Biochemist: The target is a MoaD/ThiS family protein from Bacteroidota: MQLTIKYFGPLTDITGCREERFEFEKGKTVSELLIALHGKYPELAEQKFKVAHNRELAEGNTRVTSTEIGLLPPFAGG

The starting binder is a nanobody, numbered sequentially along its chain: QVQLAETGGGLVQPGGARTLSCAASESLSSFVAIGWYRQAPGKPRELVAEITGDVPTGYGDSLKGRFTISRDNAANTVNLQMNNLAPEDTALYYCNAIYMRGRRIEDYWGQGTQVTVSS

Modelled complex:
């Protein structure tokens, strides 16, 4: 399936783009997606971020079943 | 319900400057990202600049050199300072914010403010 991956803030300096289309096997996990992304962008491994899947925070074992993915760096508290 | 209100648009001469402000109904610290998009007639909407956490990020090489995004916590606004404006900067400028509600990501847009650079 083709994912639409959005990158925010300092992550865009690593990826060189705000959004990209990314081929990925439906039903694989978020952890497996991150491995693939670290292969493409090694510097992502040094960054703190959360993953959103279909506009909801996801865990590493969440299966990728929707095309919408976001990588969300920490946002400011208070 | 998050509300965003843009101000600062209008007619400006080439080479001029203008500051756009986006007032938010929630504390700026509550947003994952907040920033500015623009759309010229017949063109796709494009990201101009955003602040994620405390880190401002601009897009497009020329925009980084001419446009500066900043937050004003006292006014609870996100401001876009635009310098050396040219006719190609004519567009409807939108404030956009990404809000975290619990575990859900919510997308909010203002109504937009028009900037027109006339020769």
């Amino acid at each position: 399936m083709q994912l639409t991956i959005k990158y925010f803030g300092p992550l865009t300096d690593i990826t060189g783009c705000r959004e990209e289309r990314f081929e990925f096997e439906k039903g694989k996990t978020v952890s497996e997606l991150l491995i693939a992304l670290h292969g493409k962008y090694p510097e992502l491994a040094e960054q703190k971020f959360k993953v959103a899947h279909n506009r909801e925070l996801a865990e590493g074992n969440t299966r990728v079943t929707s095309t919408e993915i976001g990588l969300l760096p920490p946002f400011a508290g208070g | 319900q998050v509300q965003l209100a843009e101000t600062g648009g209008g007619l400006v001469q080439p080479g001029g400057a203008r500051t756009l402000s986006c007032a938010a109904s929630e504390s700026l610290s509550s947003f994952v990202a907040i920033g500015w998009y623009r759309q010229a007639p017949g063109k796709p909407r494009e990201l101009v600049a955003e602040i994620t956490g405390d880190v401002p990020t601009g897009y497009g090489d020329s925009l980084k050199g001419r446009f500066t995004i900043s937050r004003d916590n006292a006014a609870n606004t996100v401001n876009l300072q635009m310098n050396n404006l040219a006719p190609e900067d004519t567009a409807l400028y939108y404030c956009n914010a990404i809000y975290m509600r619990g575990r859900r990501i919510e997308d909010y847009w203002g109504q937009g403010t028009q900037v027109t650079v006339s020769s």

Structural biologist: The structures and binding outcomes are all computational estimates, and none has been measured.

Biochemist: In the first trial, what's the predicted outcome of valine in place of the binder's Glu50?

Structural biologist: A large reduction. Glu50, in CDR2, forms a salt bridge with the target's Arg18, which valine cannot do. The variant has no reliable pose, suggesting that this charge pair helps anchor the complex.

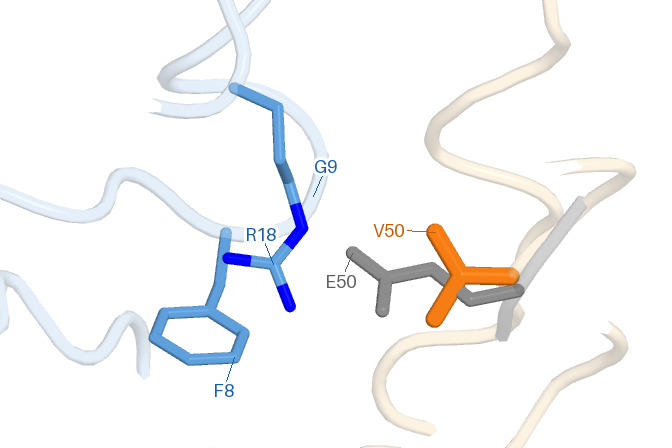
Valine in place of Glu50, overlaid on the earlier design's pose, with the old side chain gray, the new one orange and target Phe8, Gly9 and Arg18 blue. In every panel, a dashed line is a polar contact in that particular model; a bond that most other predictions lack is treated as absent in the text.

Biochemist: Do tyrosine in place of Gly53 and asparagine in place of Met100 give the target a stronger partner?

Structural biologist: No, a weaker one is predicted. In CDR2, Gly53 only grazes the target, whereas tyrosine lies against its Pro73, Pro74 and Phe75 and hydrogen-bonds to the Pro73 backbone. In CDR3, Met100 rests on target Leu57 and Phe75, but asparagine just brushes Leu57. Losing that hydrophobic contact may be costly, though the two mutations can't be separated.

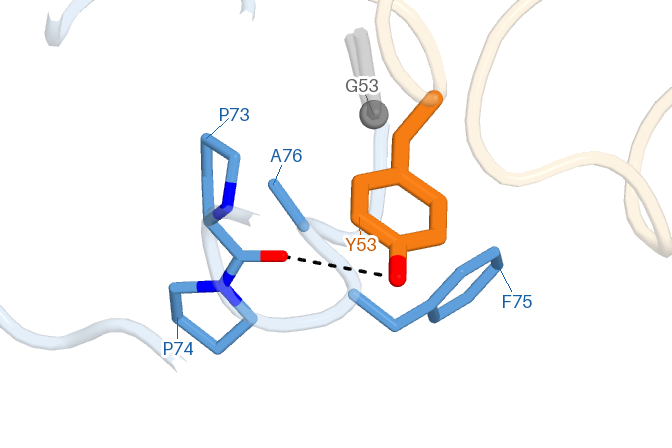
Tyrosine in place of Gly53, with target Pro73, Pro74, Phe75 and Ala76.

Biochemist: Is the variant with proline in place of Thr57 predicted to bind more strongly?

Structural biologist: No, more weakly. This CDR2 threonine lightly touches target Gly9, Pro10 and Thr12. Proline makes no lasting contact, and the binder's Thr52 stops packing against Gly9. Proline's restricted backbone may distort the loop.

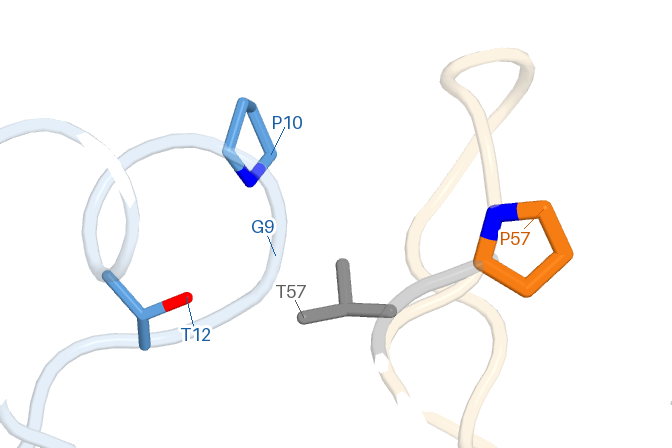
Proline in place of Thr57, with target Gly9, Pro10 and Thr12.

Biochemist: Explain what methionine in place of Ser29 does to binding.

Structural biologist: It's predicted to enhance it, so this becomes the best design so far. Ser29, in CDR1, skims the target's C-terminal tail. Methionine packs against Ala76 there and makes a backbone hydrogen bond with Gly77, perhaps because its longer, nonpolar side chain steadies the tail. Meanwhile, the hydrogen bond to the target's Gly9 backbone passes from the binder's Thr52 to its Tyr59.

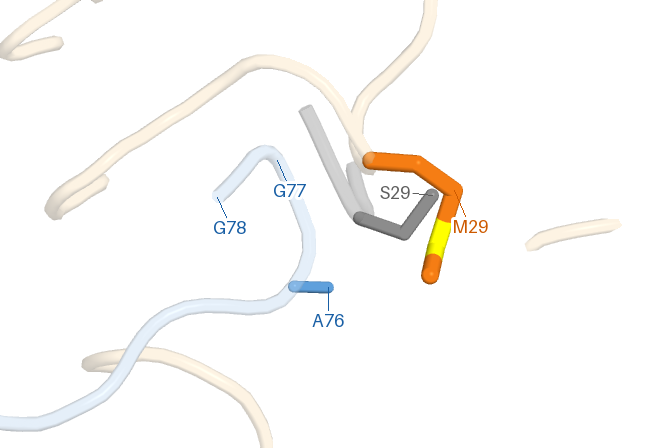
Methionine in place of Ser29, with target Ala76, Gly77 and Gly78.

Biochemist: Should I worry that arginine in place of Gly53 might wreck binding?

Structural biologist: Yes, binding is predicted to worsen greatly. Arginine reaches target Phe75, which glycine only brushes, but the binder's Ala33 and Thr52 lose target Phe8, and its Leu47 loses Arg18. A large side chain here may push the partners out of register, which would also fit the earlier tyrosine variant.

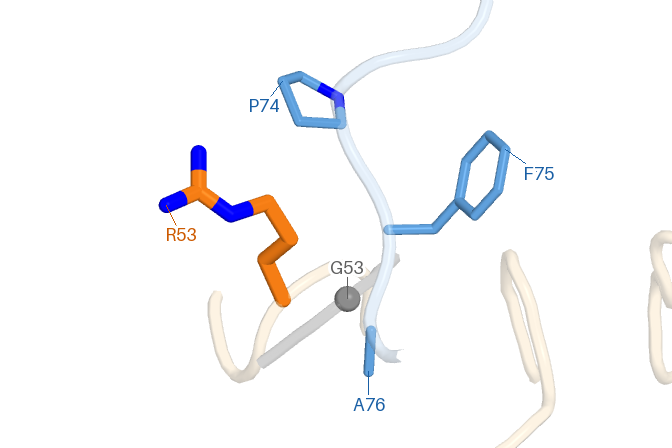
Arginine in place of Gly53, with target Pro74, Phe75 and Ala76.

Biochemist: Does tryptophan in place of Thr52 enhance affinity over the best design so far?

Structural biologist: No, predicted affinity is diminished. This CDR2 threonine sits against target Phe8 and Pro73. Tryptophan adds Gly9, Leu72 and Phe75, plus hydrogen bonds to the Pro73 and Pro74 backbone. However, the binder's Val32, Ala33 and Val55 lose their packing on Leu72, Phe8 and Pro10, respectively. The big ring seems to gain contacts at its neighbours' expense.

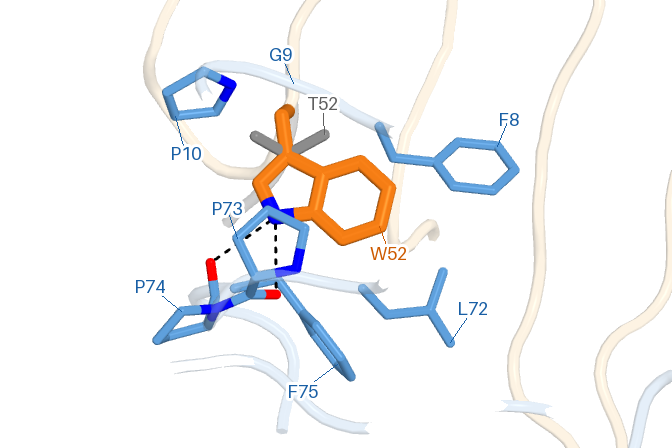
Tryptophan in place of Thr52, with target Phe8, Gly9, Pro10 and Leu72 through Phe75.

Biochemist: What's the binding outcome of asparagine in place of Asp107?

Structural biologist: A large predicted reduction. In the best design so far, this CDR3 aspartate only grazes target Arg55, and asparagine has no stable contact. A charge is removed, but so faint a contact doesn't explain so large a drop.

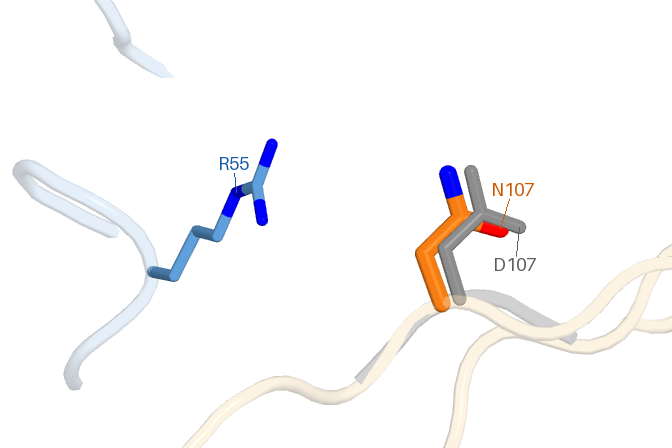
Asparagine in place of Asp107, with target Arg55.

Biochemist: Does threonine in place of Asp107 give the target a stronger partner?

Structural biologist: No, an equivalent one is predicted, so the aspartate stays. Threonine also loses touch with target Arg55, and the binder's Ala33 comes off Phe8. Since threonine is neutral too, lost charge alone can't account for the asparagine result.

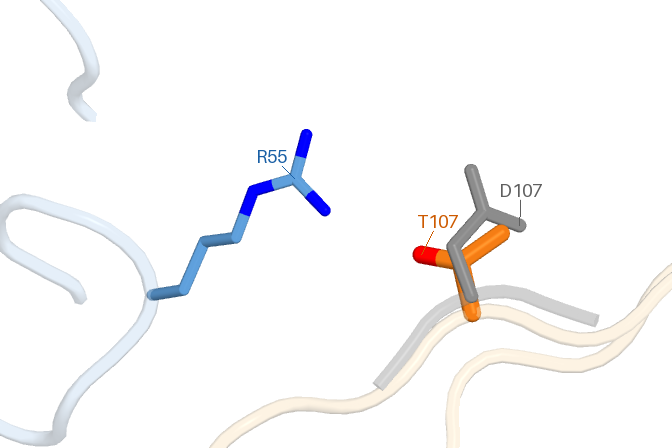
Threonine in place of Asp107, with target Arg55.

Biochemist: Is the variant with leucine in place of Met100 predicted to bind more strongly?

Structural biologist: No, it appears comparable, and methionine is kept. Both pack against target Leu57 and Phe75, so this patch seems to accept either medium-sized hydrophobic side chain.

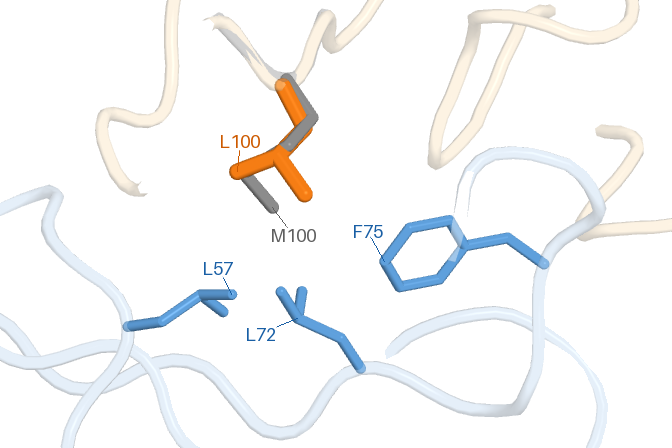
Leucine in place of Met100, with target Leu57, Leu72 and Phe75.

Biochemist: Explain what phenylalanine in place of Ser30 and aspartate in place of Tyr59 do together.

Structural biologist: They're predicted to impair binding. In CDR1, Ser30 has no regular contact, and phenylalanine merely brushes target Phe75. In CDR2, Tyr59 hydrogen-bonds to the target's Gly9 backbone and leans on its Thr12, while the shorter aspartate does neither. That loss is a plausible cause, but neither mutation is tried alone.

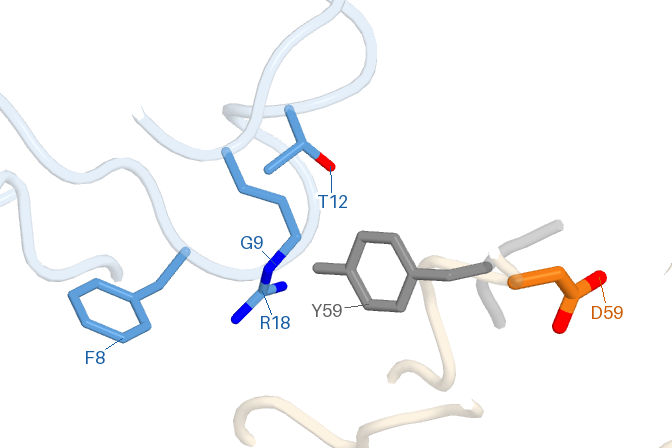
Aspartate in place of Tyr59, with target Phe8, Gly9, Thr12 and Arg18.

Biochemist: Should I worry about tyrosine in place of both Val55 and Asp107?

Structural biologist: No, binding is predicted to improve, and both mutations join Met29 in the best design so far. In CDR2, Val55 packs only against target Pro10, while tyrosine covers Gly9 as well and hydrogen-bonds to Asp13. Where Asp107 grazes target Arg55, tyrosine packs against it and hydrogen-bonds to Glu68. Each offers a flat ring and a hydroxyl that reaches a carboxylate, but this trial can't divide the credit.

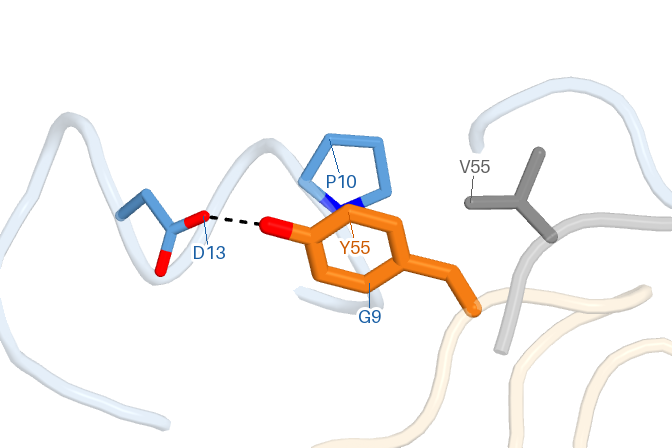
Tyrosine in place of Val55, with target Gly9, Pro10 and Asp13.

Biochemist: Does lysine in place of Tyr55 enhance affinity over that design?

Structural biologist: No, predicted affinity is greatly diminished. Lysine could in principle pair with target Asp13, yet it makes no persistent contact, giving up both the hydrogen bond and the packing on Gly9 and Pro10. A flexible, charged chain seems a poor substitute for the ring.

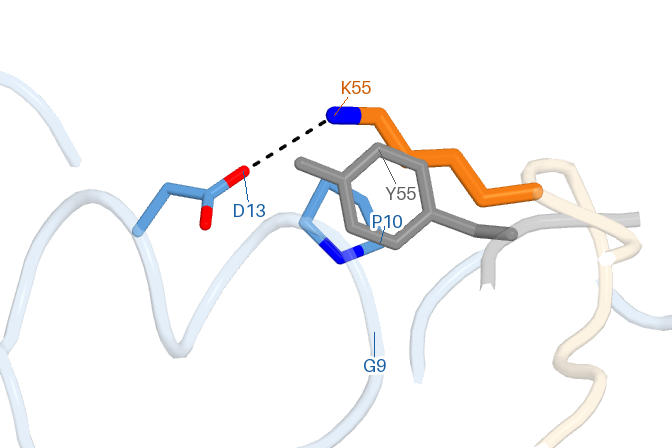
Lysine in place of Tyr55, with target Gly9, Pro10 and Asp13.

Biochemist: What's the binding outcome of leucine in place of Ile105?

Structural biologist: A predicted improvement, making this the best design so far. This CDR3 isoleucine packs against target Arg55 and Leu72 and shares a backbone hydrogen bond with Arg55. Leucine keeps all that and also reaches target Ala52, while the binder's Thr52 gains Phe75 but loses a hydrogen bond to Gly9. Branching farther from the backbone probably suits this hydrophobic spot.

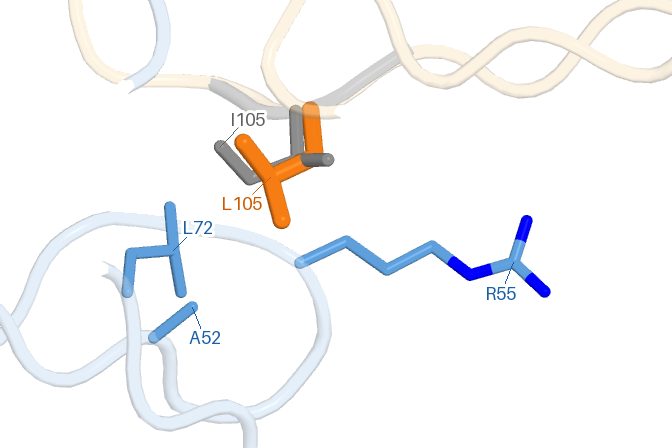
Leucine in place of Ile105, with target Ala52, Arg55 and Leu72.

Biochemist: Does glutamine in place of Tyr55 give the target a stronger partner?

Structural biologist: No, a much weaker one is predicted. Glutamine can donate hydrogen bonds, but it misses target Asp13, leaves Gly9 and hardly meets Pro10. The binder's Leu105 also loses Ala52. Polarity alone apparently can't replace tyrosine.

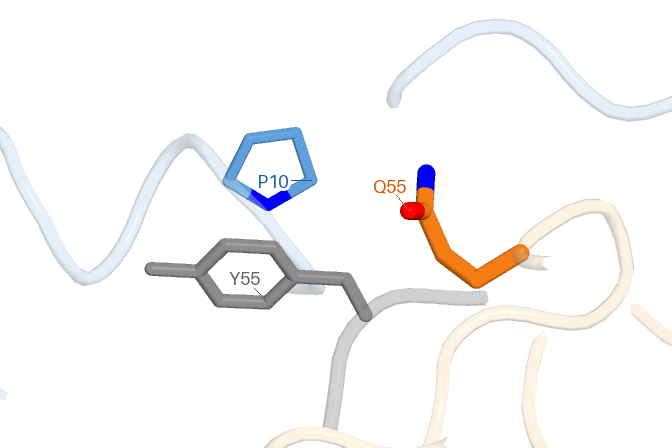
Glutamine in place of Tyr55, with target Pro10 and the old binder overlaid on the new pose.

Biochemist: Is the variant with methionine in place of Tyr55 predicted to bind more strongly?

Structural biologist: No, far more weakly. Methionine holds none of tyrosine's contacts, and the binder's Val32 and Glu50 stop packing against target Leu72 and Phe8. A flexible hydrophobic chain doesn't seem to suffice either.

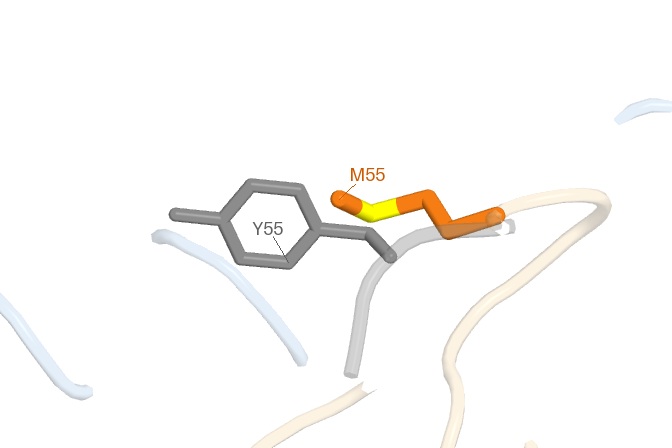
Methionine in place of Tyr55, with the old binder overlaid on the new pose and no target residue near enough to draw.

Biochemist: Explain what leucine in place of Tyr55 does to binding.

Structural biologist: It's predicted to impair it greatly. Leucine keeps the packing on target Gly9 and Pro10 but can't hydrogen-bond to Asp13, and the binder's Val32 and Glu50 lose the same contacts as with methionine. Taken together, these variants suggest the site favors a rigid ring that positions a hydroxyl by Asp13.

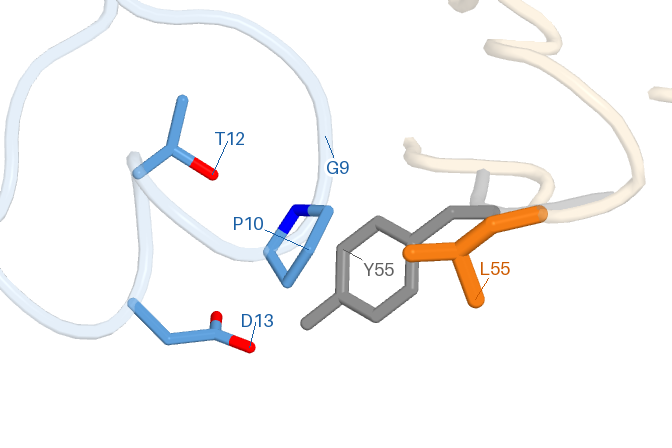
Leucine in place of Tyr55, with target Gly9, Pro10, Thr12 and Asp13.

Biochemist: Should I worry about tryptophan in place of Arg103?

Structural biologist: Yes, binding is predicted to worsen. This CDR3 arginine packs against target Leu57 and hydrogen-bonds to its backbone through both main chain and side chain. Tryptophan keeps the packing and the main-chain bond and adds contact with Glu56, but loses the side-chain bond. That loss, or the missing positive charge near acidic target residues, may outweigh the extra packing.

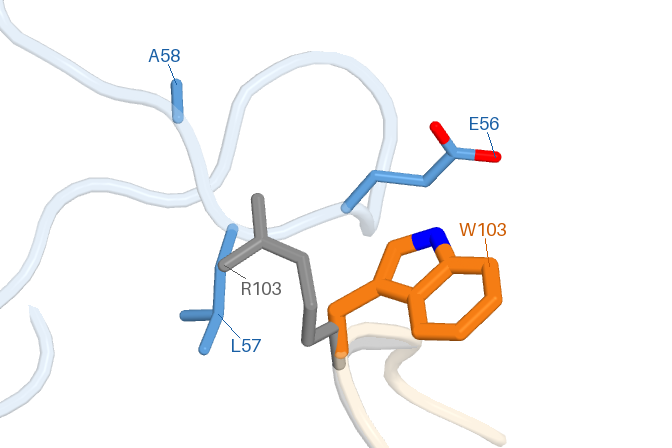
Tryptophan in place of Arg103, with target Glu56, Leu57 and Ala58.

Biochemist: Which design is best overall?

Structural biologist: The one with methionine in place of Ser29, leucine in place of Ile105, and tyrosine in place of both Val55 and Asp107. It has a confidently modelled interface and is predicted to bind far better than the start: QVQLAETGGGLVQPGGARTLSCAASESLMSFVAIGWYRQAPGKPRELVAEITGDYPTGYGDSLKGRFTISRDNAANTVNLQMNNLAPEDTALYYCNAIYMRGRRLEYYWGQGTQVTVSS

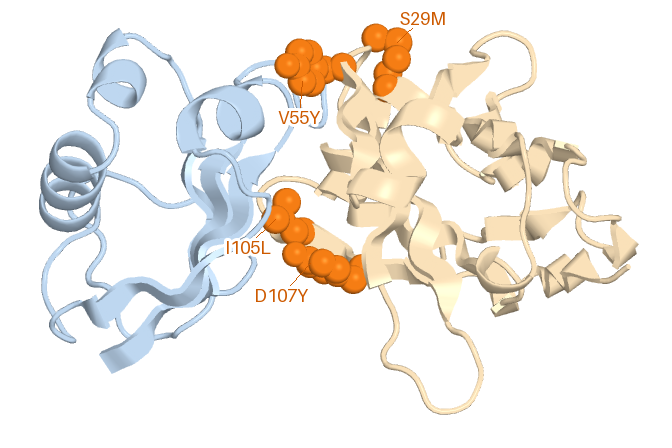
The final complex, with the target pale blue, the binder pale orange and the side chains that differ from the start as orange spheres.

Biochemist: So what does this target want from a binder?

Structural biologist: The predictions favor an acidic residue at binder position 50, facing target Arg18, with Leu47 and Tyr59 alongside. They favor tyrosine at 55, covering target Gly9 and Pro10 and bonding to Asp13. The binder's Val32, Ala33, Thr52 and Ile98 fit the hydrophobic surface of Phe8, Leu72, Pro73 and Phe75.

In CDR3, they favor methionine or leucine at 100, arginine at 103 and leucine at 105, with the last two bonding backbone to backbone with target Leu57 and Arg55. Tyrosine at 107 reaches target Arg55 and Glu68, though its own contribution isn't isolated. Methionine at 29 helps, although its tail contacts aren't evident in the final model.

They disfavor valine at 50, bulk at 52 or 53, proline at 57, tryptophan at 103, asparagine at 107 and every replacement tried for Tyr55. Extra contacts at one position are a poor bargain when they appear to dislodge existing ones.